The binder, a nanobody, covered a mostly helical surface of its target, an antitoxin Xre/MbcA/ParS-like toxin-binding domain-containing protein from Cyanophyceae. On this surface, leucine, isoleucine and aromatic side chains lay among charged and polar ones, with loops adjoining the helices. All structures were computer models, and every effect on binding was predicted from them rather than measured.

Target sequence: MNALPLLAKEPALPIFTGGSISLKKLAEFMGVDRSVLAKIIQRDVRTVERDIASQSVGKRLQPLVYALKMLFELTNGDRDEIQRWLREPLIEWRGLSPLDCLTADKIDAVVNLVERIYHADSAGY

Starting nanobody sequence: QVQLVESGGGLVRPGGSLRLSCAASGSIANMPFLGWYRQAPGKQRELVARIMPDGSANYADSVKGRFTISRDNAKNAVYLQMNSLKPEDTAVYYCNAQSLFGGGKQYWGQGTQVTVSS

The two are predicted to dock like this:
């Protein structure tokens, strides 16, 4: 299932202003500098400073918002835990963290990991 | 770094009850899913119940209303109360914990046998 978001009744992530993604709130939620968020969205930092995501930036961010909603539920809203998780180096990624993957345009890897945890898939372990 | 040890299995008559316990070495507080799985002879291991940190729980349809999962983070334990047991509940029951960290690392107990027979 790749539709966003499946969690229609979940607590709201604190990243929206007027129904649009606030890039400043997103950076604050993730605990990253605005320049780091600019790398994640592959835009100039001035895009983040203008705050409200355009339609094209919003579409680019949908997979990340989906992953963050799952993480928010998994941590019972604990943003410190989410920020720690984003920075944890993973052996299976040769020491890269989820944040490293996000800045390297590997958001799908982060989404796949969160989905695996969230759904308890592949109990095929 | 978490080890899980189940207890409380045994032989019970249909309609009876058992309470399974799972003792964890290490903290389970940062594990978003704690659960019980079971495996009957010749079948795949299947989810029985899982519980999230906020206490919400999901159950397999076959046990809903009869089984209750709970967690006690202070005692580092997970429980499965099994009521109104049926012969089809006969299986080895496994405790499972899944961390948010370590790439979603899962931890399994060695299992405890539950046999429901007249």
């Amino acid at each position: 299932m790749n539709a966003l978001p499946l969690l229609a009744k979940e607590p709201a992530l604190p990243i929206f202003t007027g129904g649009s993604i606030s890039l400043k709130k997103l950076a604050e939620f993730m605990g990253v500098d605005r320049s780091v968020l600019a790398k994640i969205i592959q835009r100039d930092v001035r895009t983040v400073e203008r705050d409200i995501a355009s339609q094209s930036v919003g579409k680019r961010l949908q997979p990340l918002v989906y992953a963050l909603k799952m993480l928010f539920e998994l941590t019972n809203g604990d943003r410190d835990e989410i920020q720690r998780w984003l920075r944890e180096p993973l052996i299976e990624w040769r020491g890269l963290s989820p944040l490293d993957c996000l800045t390297a345009d590997k958001i799908d890897a982060v989404v796949n990991l969160v989905e695996r945890i969230y759904h308890a898939d592949s109990a095929g372990y | 770094q978490v080890q899980l040890v189940e207890s409380g299995g045994g032989l019970v008559r249909p309609g009876g009850s058992l309470r399974l316990s799972c003792a964890a070495s290490g903290s389970i507080a940062n594990m978003p899913f704690l659960g019980w799985y079971r495996q009957a002879p010749g079948k795949q291991r299947e989810l029985v119940a899982r519980i999230m940190p906020d206490g919400s729980a999901n159950y397999a349809d076959s046990v809903k209303g009869r089984f209750t999962i709970s967690r006690d983070n202070a005692k580092n334990a997970v429980y499965l109360q099994m009521n109104s047991l049926k012969p089809e509940d006969t299986a080895v029951y496994y405790c499972n914990a899944q961390s948010l960290f370590g790439g979603g690392k899962q931890y399994w107990g060695q299992g405890t046998q539950v046999t429901v027979s007249s």

Residues were numbered sequentially along each chain, not by an antibody scheme. All three binding loops of the starting nanobody met the target. In CDR1, Pro32 and Phe33 rested on target Leu74, and Phe33 also reached Ile117 and Tyr118. In CDR2, Arg50 hydrogen-bonded to the target backbone at Tyr118 and His119, while Met52 lay against Glu73. In CDR3, Gln98, Leu100, Phe101 and Gly102 engaged the region around target Trp85, Glu88 and Ile117. Each mutant was made from and compared with the parent, meaning the best design up to that point.

## Mutant 1: positions 33, 50 and 101

Phe33→Ile, Arg50→His and Phe101→Lys, one in each CDR, together gave a large predicted loss. No reliable model of the complex emerged, so the new contacts were unknown. In the parent, Phe33 and Arg50 had converged on target Tyr118, and Phe101 had lain across target Glu81, Arg84, Trp85 and Glu88. Removing two phenyl rings and a long hydrogen-bond donor may have undermined several areas at once, but the individual effects could not be separated.

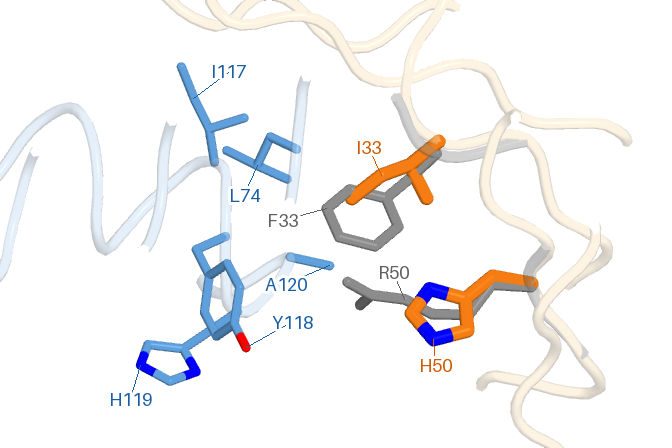
Arg50→His and Phe33→Ile are overlaid on the parent's pose, with old side chains in gray, new ones in orange and target Leu74 and Ile117 to Ala120 in blue. Only one of the repeated predictions is pictured each time, with dashes for its possible hydrogen bonds; only those that persist from model to model count as bonds in the text.

## Mutant 2: position 102

With Gly102→Arg in CDR3, the nanobody was predicted to bind far worse. The glycine backbone had hydrogen-bonded to target Glu88. Although arginine might seem a natural partner for that acid, the mutant could not be placed with confidence, perhaps because the loop needed a small or flexible residue here.

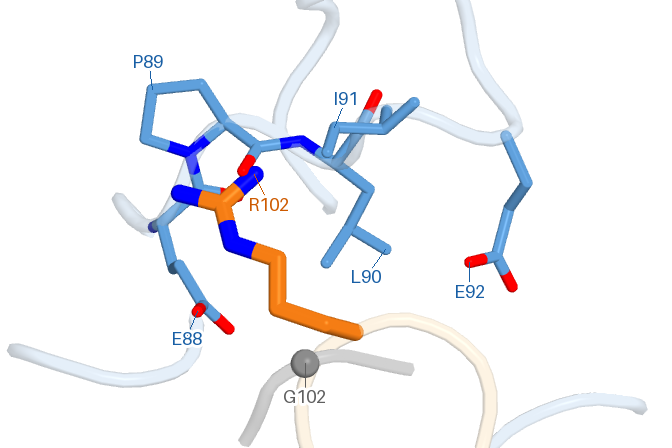
Gly102→Arg is superimposed on the parent's pose beside target Glu88 to Glu92.

## Mutant 3: position 103

The predicted effect of Gly103→Arg, the next position in CDR3, was strongly negative. Gly103 had only grazed target Glu88, Leu90, Glu92, Leu113 and Ile117, and the mutant's placement was uncertain. With so little direct contact to lose, crowding or a change in loop shape was a plausible cause.

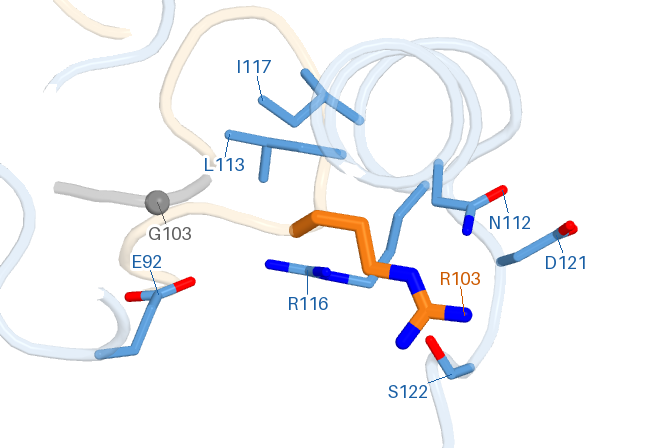
Gly103→Arg is shown in the parent's pose near target Glu92, Leu113, Arg116 and Ile117.

## Mutant 4: positions 30, 32 and 58

A large predicted loss followed Asn30→Ser and Pro32→Val in CDR1, combined with Asn58→Asp in CDR2. In the parent, Pro32 had rested on target Leu74, Asn30 had brushed Glu81, and Asn58 had no consistent partner. The mutant yielded no dependable binding geometry, and these modest contacts did not reveal which substitution was responsible.

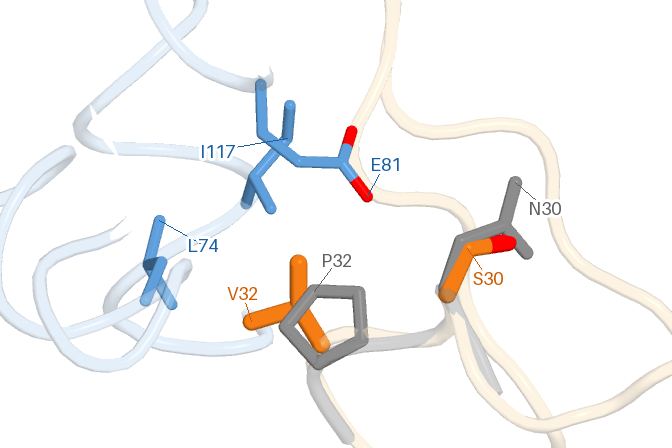
Pro32→Val and Asn30→Ser are overlaid on the parent's pose with target Leu74, Glu81 and Ile117.

## Mutant 5: position 100

The CDR3 mutant Leu100→Phe was predicted to bind much worse. Leucine had fitted against target Trp85 and Ile117 while its backbone hydrogen-bonded to Trp85. Phenylalanine kept the hydrophobic character, yet the modelled complex was unreliable. The site probably depended on shape, accommodating a branched side chain more readily than a larger, flat ring.

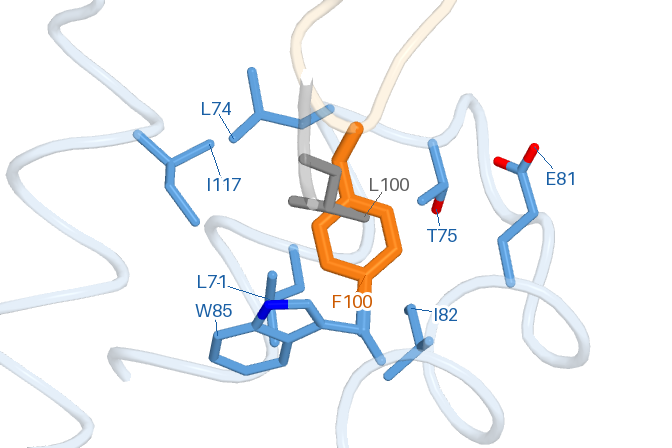
Leu100→Phe is shown among target residues including Leu71, Leu74, Trp85 and Ile117.

## Mutant 6: position 54

Asp54→Glu in CDR2 left predicted binding essentially unchanged and was not kept. The aspartate had made marginal contact with target Asn76, whereas the longer glutamate approached the like charge of target Glu73. Elsewhere, binder Arg50 gained packing against target His119. These changes may have been minor or may have offset each other.

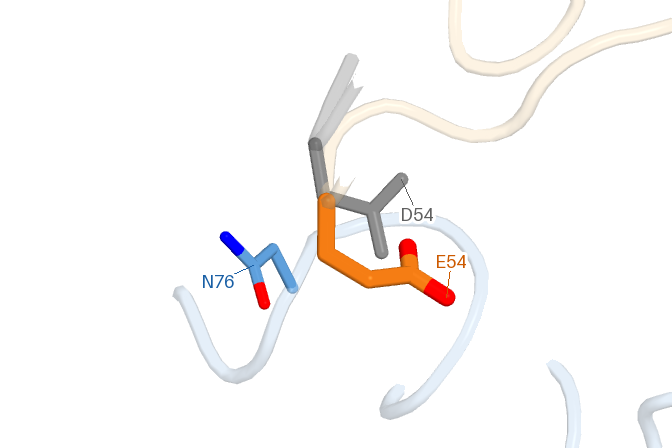
Asp54→Glu is shown beside target Asn76.

## Mutant 7: position 103

Gly103→Trp had a negative predicted effect. Unlike glycine, tryptophan lay against target Leu90, Glu92, Trp93, Leu113 and Arg116, and its backbone hydrogen-bonded to Arg116. However, the nanobody shifted on the target, and binder Gln98 lost its contact with Ile117. The added packing apparently did not make up for disturbing the existing fit.

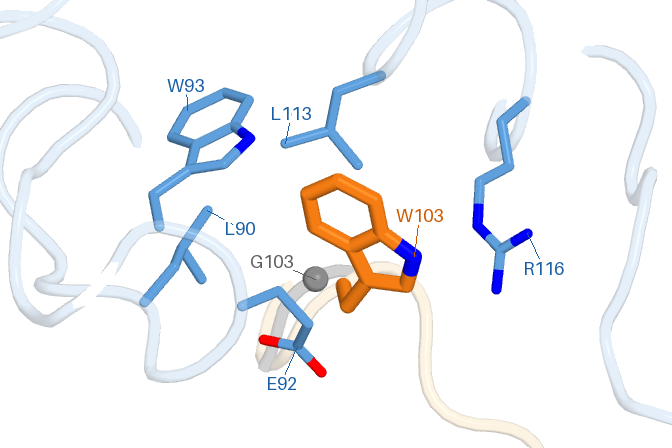
Gly103→Trp is shown with target Leu90, Glu92, Trp93, Leu113 and Arg116.

## Mutant 8: positions 50, 99 and 102

Combining Arg50→Lys in CDR2 with Ser99→Gly and Gly102→Ser in CDR3 produced a predicted loss. Lysine retained the charge but not arginine's hydrogen bonds to the target backbone, and only skimmed Ala120 to Ser122. Ser102 kept the backbone bond to target Glu88 and also bonded to it through its side chain. Position 99 stayed in faint contact with target Ile117, but binder Gln98 no longer packed there. The lost Arg50 bonds offered one explanation, although none of the three substitutions was tested alone.

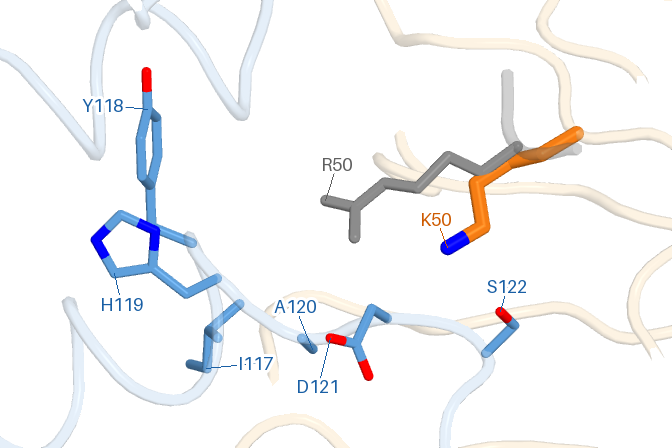
Arg50→Lys is shown beside the target segment from Ile117 to Ser122.

## Mutant 9: position 103

The nanobody carrying Gly103→Lys was predicted to bind far worse. As with arginine at this position, no trustworthy pose was found. Target Glu88 and Glu92 had been within reach of the glycine, but nearby acids were evidently not enough to make a long basic side chain suitable.

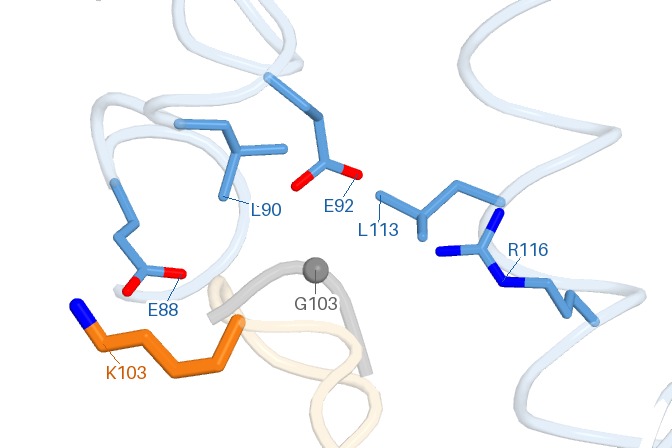
Gly103→Lys is superimposed on the parent's pose near target Glu88, Leu90, Glu92, Leu113 and Arg116.

## Mutant 10: positions 30, 32 and 56

Asn30→Lys and Pro32→Val in CDR1, together with Ser56→Arg in CDR2, gave a predicted gain, and this mutant became the parent. Lys30 turned a glancing contact with target Glu81 into a salt bridge, although it also approached the positive charge of target Arg84. Val32 took over proline's contact with Leu74. Where Ser56 had lacked a steady partner, Arg56 formed a salt bridge with target Glu73, lay against Leu6 and hydrogen-bonded to its backbone. Pairing with the target's acids probably accounted for the gain. Pro32→Val, also present in mutant 4, was at least tolerated in this combination.

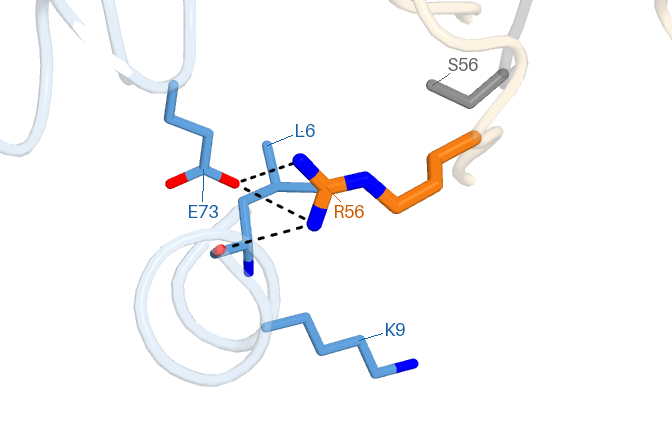
Ser56→Arg is shown with target Leu6, Lys9 and Glu73.

## Mutant 11: position 106

The predicted effect of Gln106→Asn in CDR3 was neutral, and the parent was retained. Glutamine had lightly touched target Ala120 and Ser122, and the shorter amide just reached Ser122. This peripheral position seemed to contribute little with either residue.

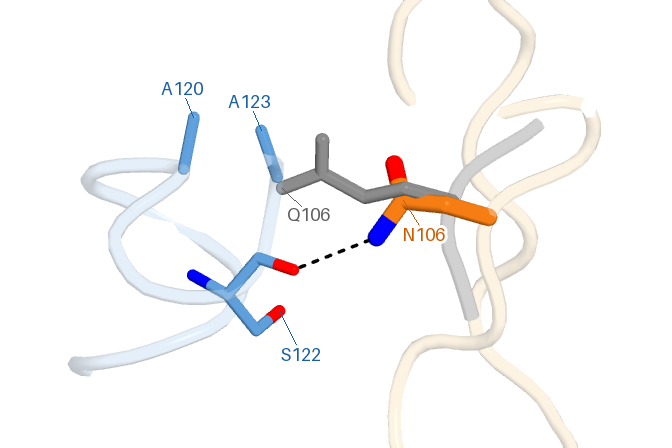
Gln106→Asn is shown near target Ala120, Ser122 and Ala123.

## Mutant 12: position 56

The reversion Arg56→Ser caused a large predicted loss. The salt bridge to target Glu73 and the contacts with Leu6 disappeared, and new packing of binder Pro53 on target Leu74 did not compensate. Because Lys30 and Val32 remained, this comparison isolated Arg56 as necessary for the predicted advantage of mutant 10.

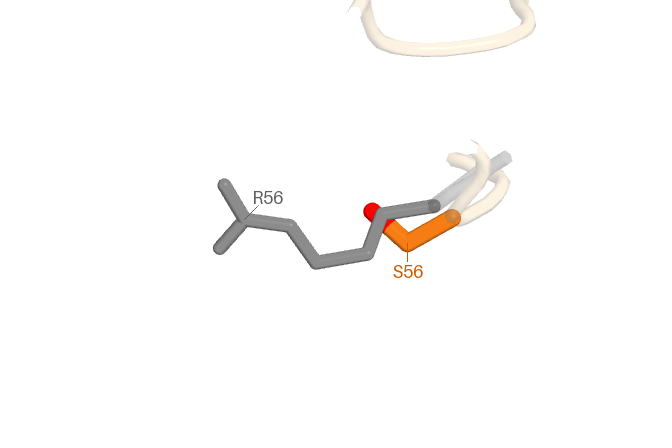
Arg56→Ser is shown with the parent overlaid on the mutant's pose and no target residue near enough to draw.

## Mutant 13: position 103

With Gly103→Glu, the nanobody was predicted to bind worse. In place of glycine's faint contacts, glutamate packed against target Leu90 and Glu92 and hydrogen-bonded to the backbone of Ile91 and Glu92. Repulsion from Glu92 may have contributed. However, basic, aromatic and acidic replacements had all been unfavorable, which suggested a broader need for glycine's small size or backbone freedom.

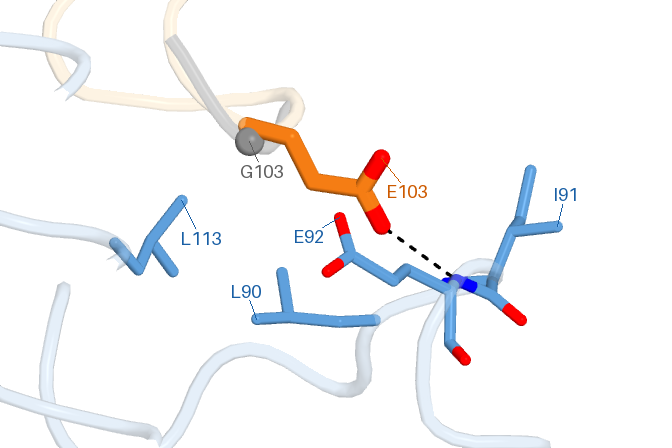
Gly103→Glu is shown with target Leu90, Ile91, Glu92 and Leu113.

## Mutant 14: positions 32, 50 and 101

Val32→Leu, Arg50→Lys and Phe101→Met had a strongly negative predicted effect. Leu32 still met target Leu74, and Lys50 lay against Asp121, whereas Arg50 had been only loosely engaged in this parent. Met101 preserved the ring's contacts with target Arg84, Trp85 and Glu88, but not Glu81. The nanobody also moved, separating its Phe33 from target Tyr118 and breaking the bond from its Leu100 backbone to Trp85. This wider disruption probably mattered, but could not be traced to one substitution.

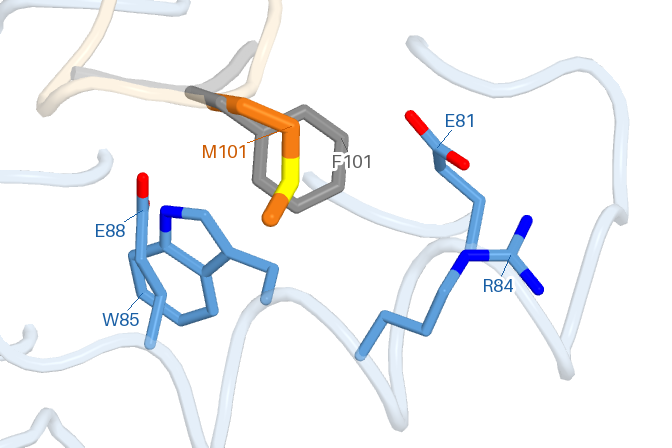
Phe101→Met is shown against target Glu81, Arg84, Trp85 and Glu88.

## Mutant 15: position 56

A large predicted loss accompanied Arg56→Tyr, for which the binding mode remained unresolved. Tyrosine can pack and donate a hydrogen bond, but it could not replace the salt bridge to target Glu73. Together with the serine reversion, this suggested that the position needed a long, positively charged side chain and that bulk alone was insufficient.

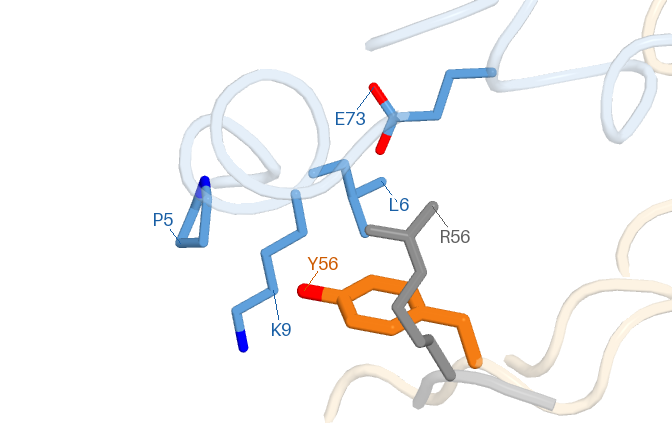
Arg56→Tyr is overlaid on the parent's pose near target Pro5, Leu6, Lys9 and Glu73.

## Mutant 16: position 33

The CDR1 mutant Phe33→His was predicted to bind better and became the parent. Phenylalanine had rested against target Leu74 and Tyr118. Histidine hydrogen-bonded to the target backbone at Ile117 and Tyr118 and packed against Ala120. Its ring nitrogens probably suited this spot because they could satisfy main-chain polar groups, which a phenyl ring could only cover.

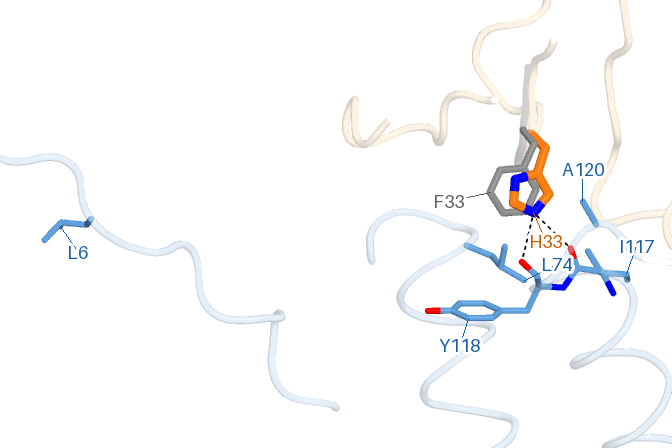
Phe33→His is shown with target Leu6, Leu74, Ile117, Tyr118 and Ala120.

## Mutant 17: positions 30, 50 and 103

For Lys30→Arg, Arg50→Gln and Gly103→Ala together, the predicted effect was strongly negative. In the parent, Lys30 had formed salt bridges with target Asp78 and Glu81, Arg50 had rested on Ala120, and Gly103 had made only slight contact. The mutant's model was too uncertain to show what replaced these interactions. The result matched the earlier sensitivity of Gly103, although either accompanying substitution could have contributed.

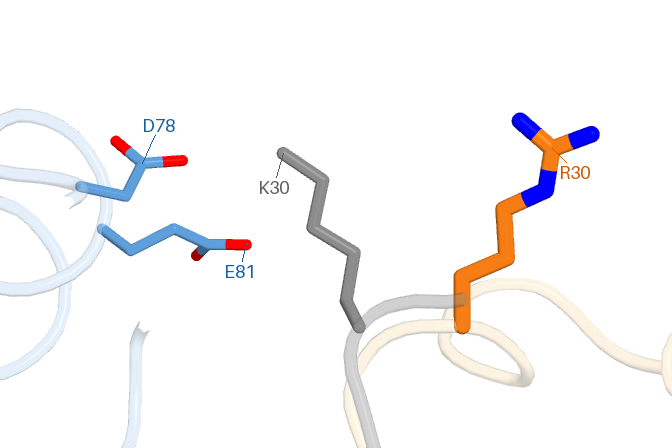
Lys30→Arg is superimposed on the parent's pose beside target Asp78 and Glu81.

## Mutant 18: position 53

Pro53→Arg in CDR2 brought a predicted gain and was kept. Proline had scarcely reached target Leu74. Arginine extended along target Thr75 and Asn76, hydrogen-bonded to the Thr75 backbone and formed a salt bridge with Glu81, against which binder Leu100 now also packed. Its length and charge probably let a little-used position engage an acidic part of the surface.

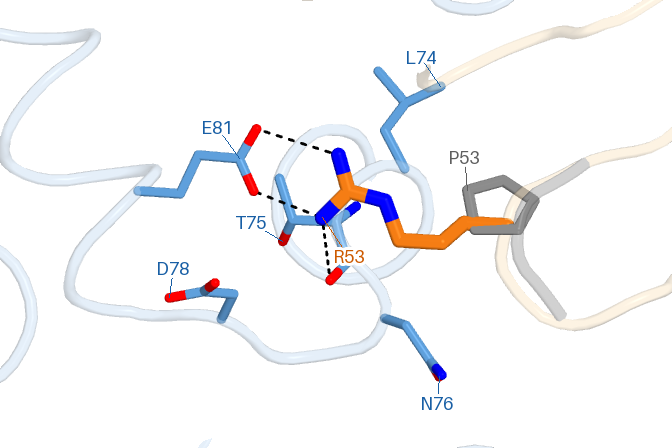
Pro53→Arg is shown with target Leu74, Thr75, Asn76, Asp78 and Glu81.

## The resulting design

Mutant 18 was the best design overall and was predicted to bind far better than the starting nanobody. It carried Asn30→Lys, Pro32→Val, Phe33→His, Pro53→Arg and Ser56→Arg, with CDR3 unchanged.

Final nanobody sequence: QVQLVESGGGLVRPGGSLRLSCAASGSIAKMVHLGWYRQAPGKQRELVARIMRDGRANYADSVKGRFTISRDNAKNAVYLQMNSLKPEDTAVYYCNAQSLFGGGKQYWGQGTQVTVSS

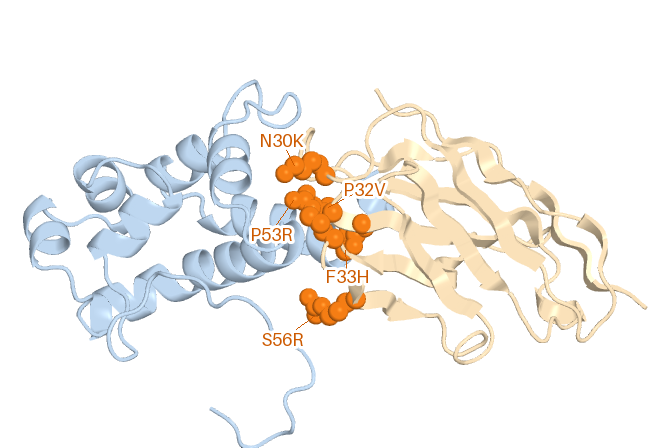
The whole final complex is shown with the target in pale blue, the nanobody in pale orange and side chains that differ from the start as orange spheres.

## What the predictions favored

The predictions favored a closely fitted hydrophobic center: binder Leu100 against target Leu71, Trp85 and Ile117, Phe101 across Glu81, Arg84, Trp85 and Glu88, Gln98 on Ile117, and Val32 and Met52 on Leu74. Around it, they favored long basic side chains facing the target's acids, with binder Arg56 paired to Glu73, Arg53 to Glu81 and Lys30 to Asp78. Single substitutions supported both arginines, whereas Lys30 was never tested alone. At binder position 33, they preferred a polar ring able to bond to the target backbone at Ile117 and Tyr118.

The predictions argued against enlarging binder Leu100 to phenylalanine, placing arginine at 102, or replacing Gly103 or Arg56. Retaining Arg50 and Phe101 also appeared safer, although they were changed only in combinations. Added positive charge was favored where CDR1 and CDR2 could reach an acidic partner, while the center of CDR3 fared best with its original hydrophobic residues and glycines.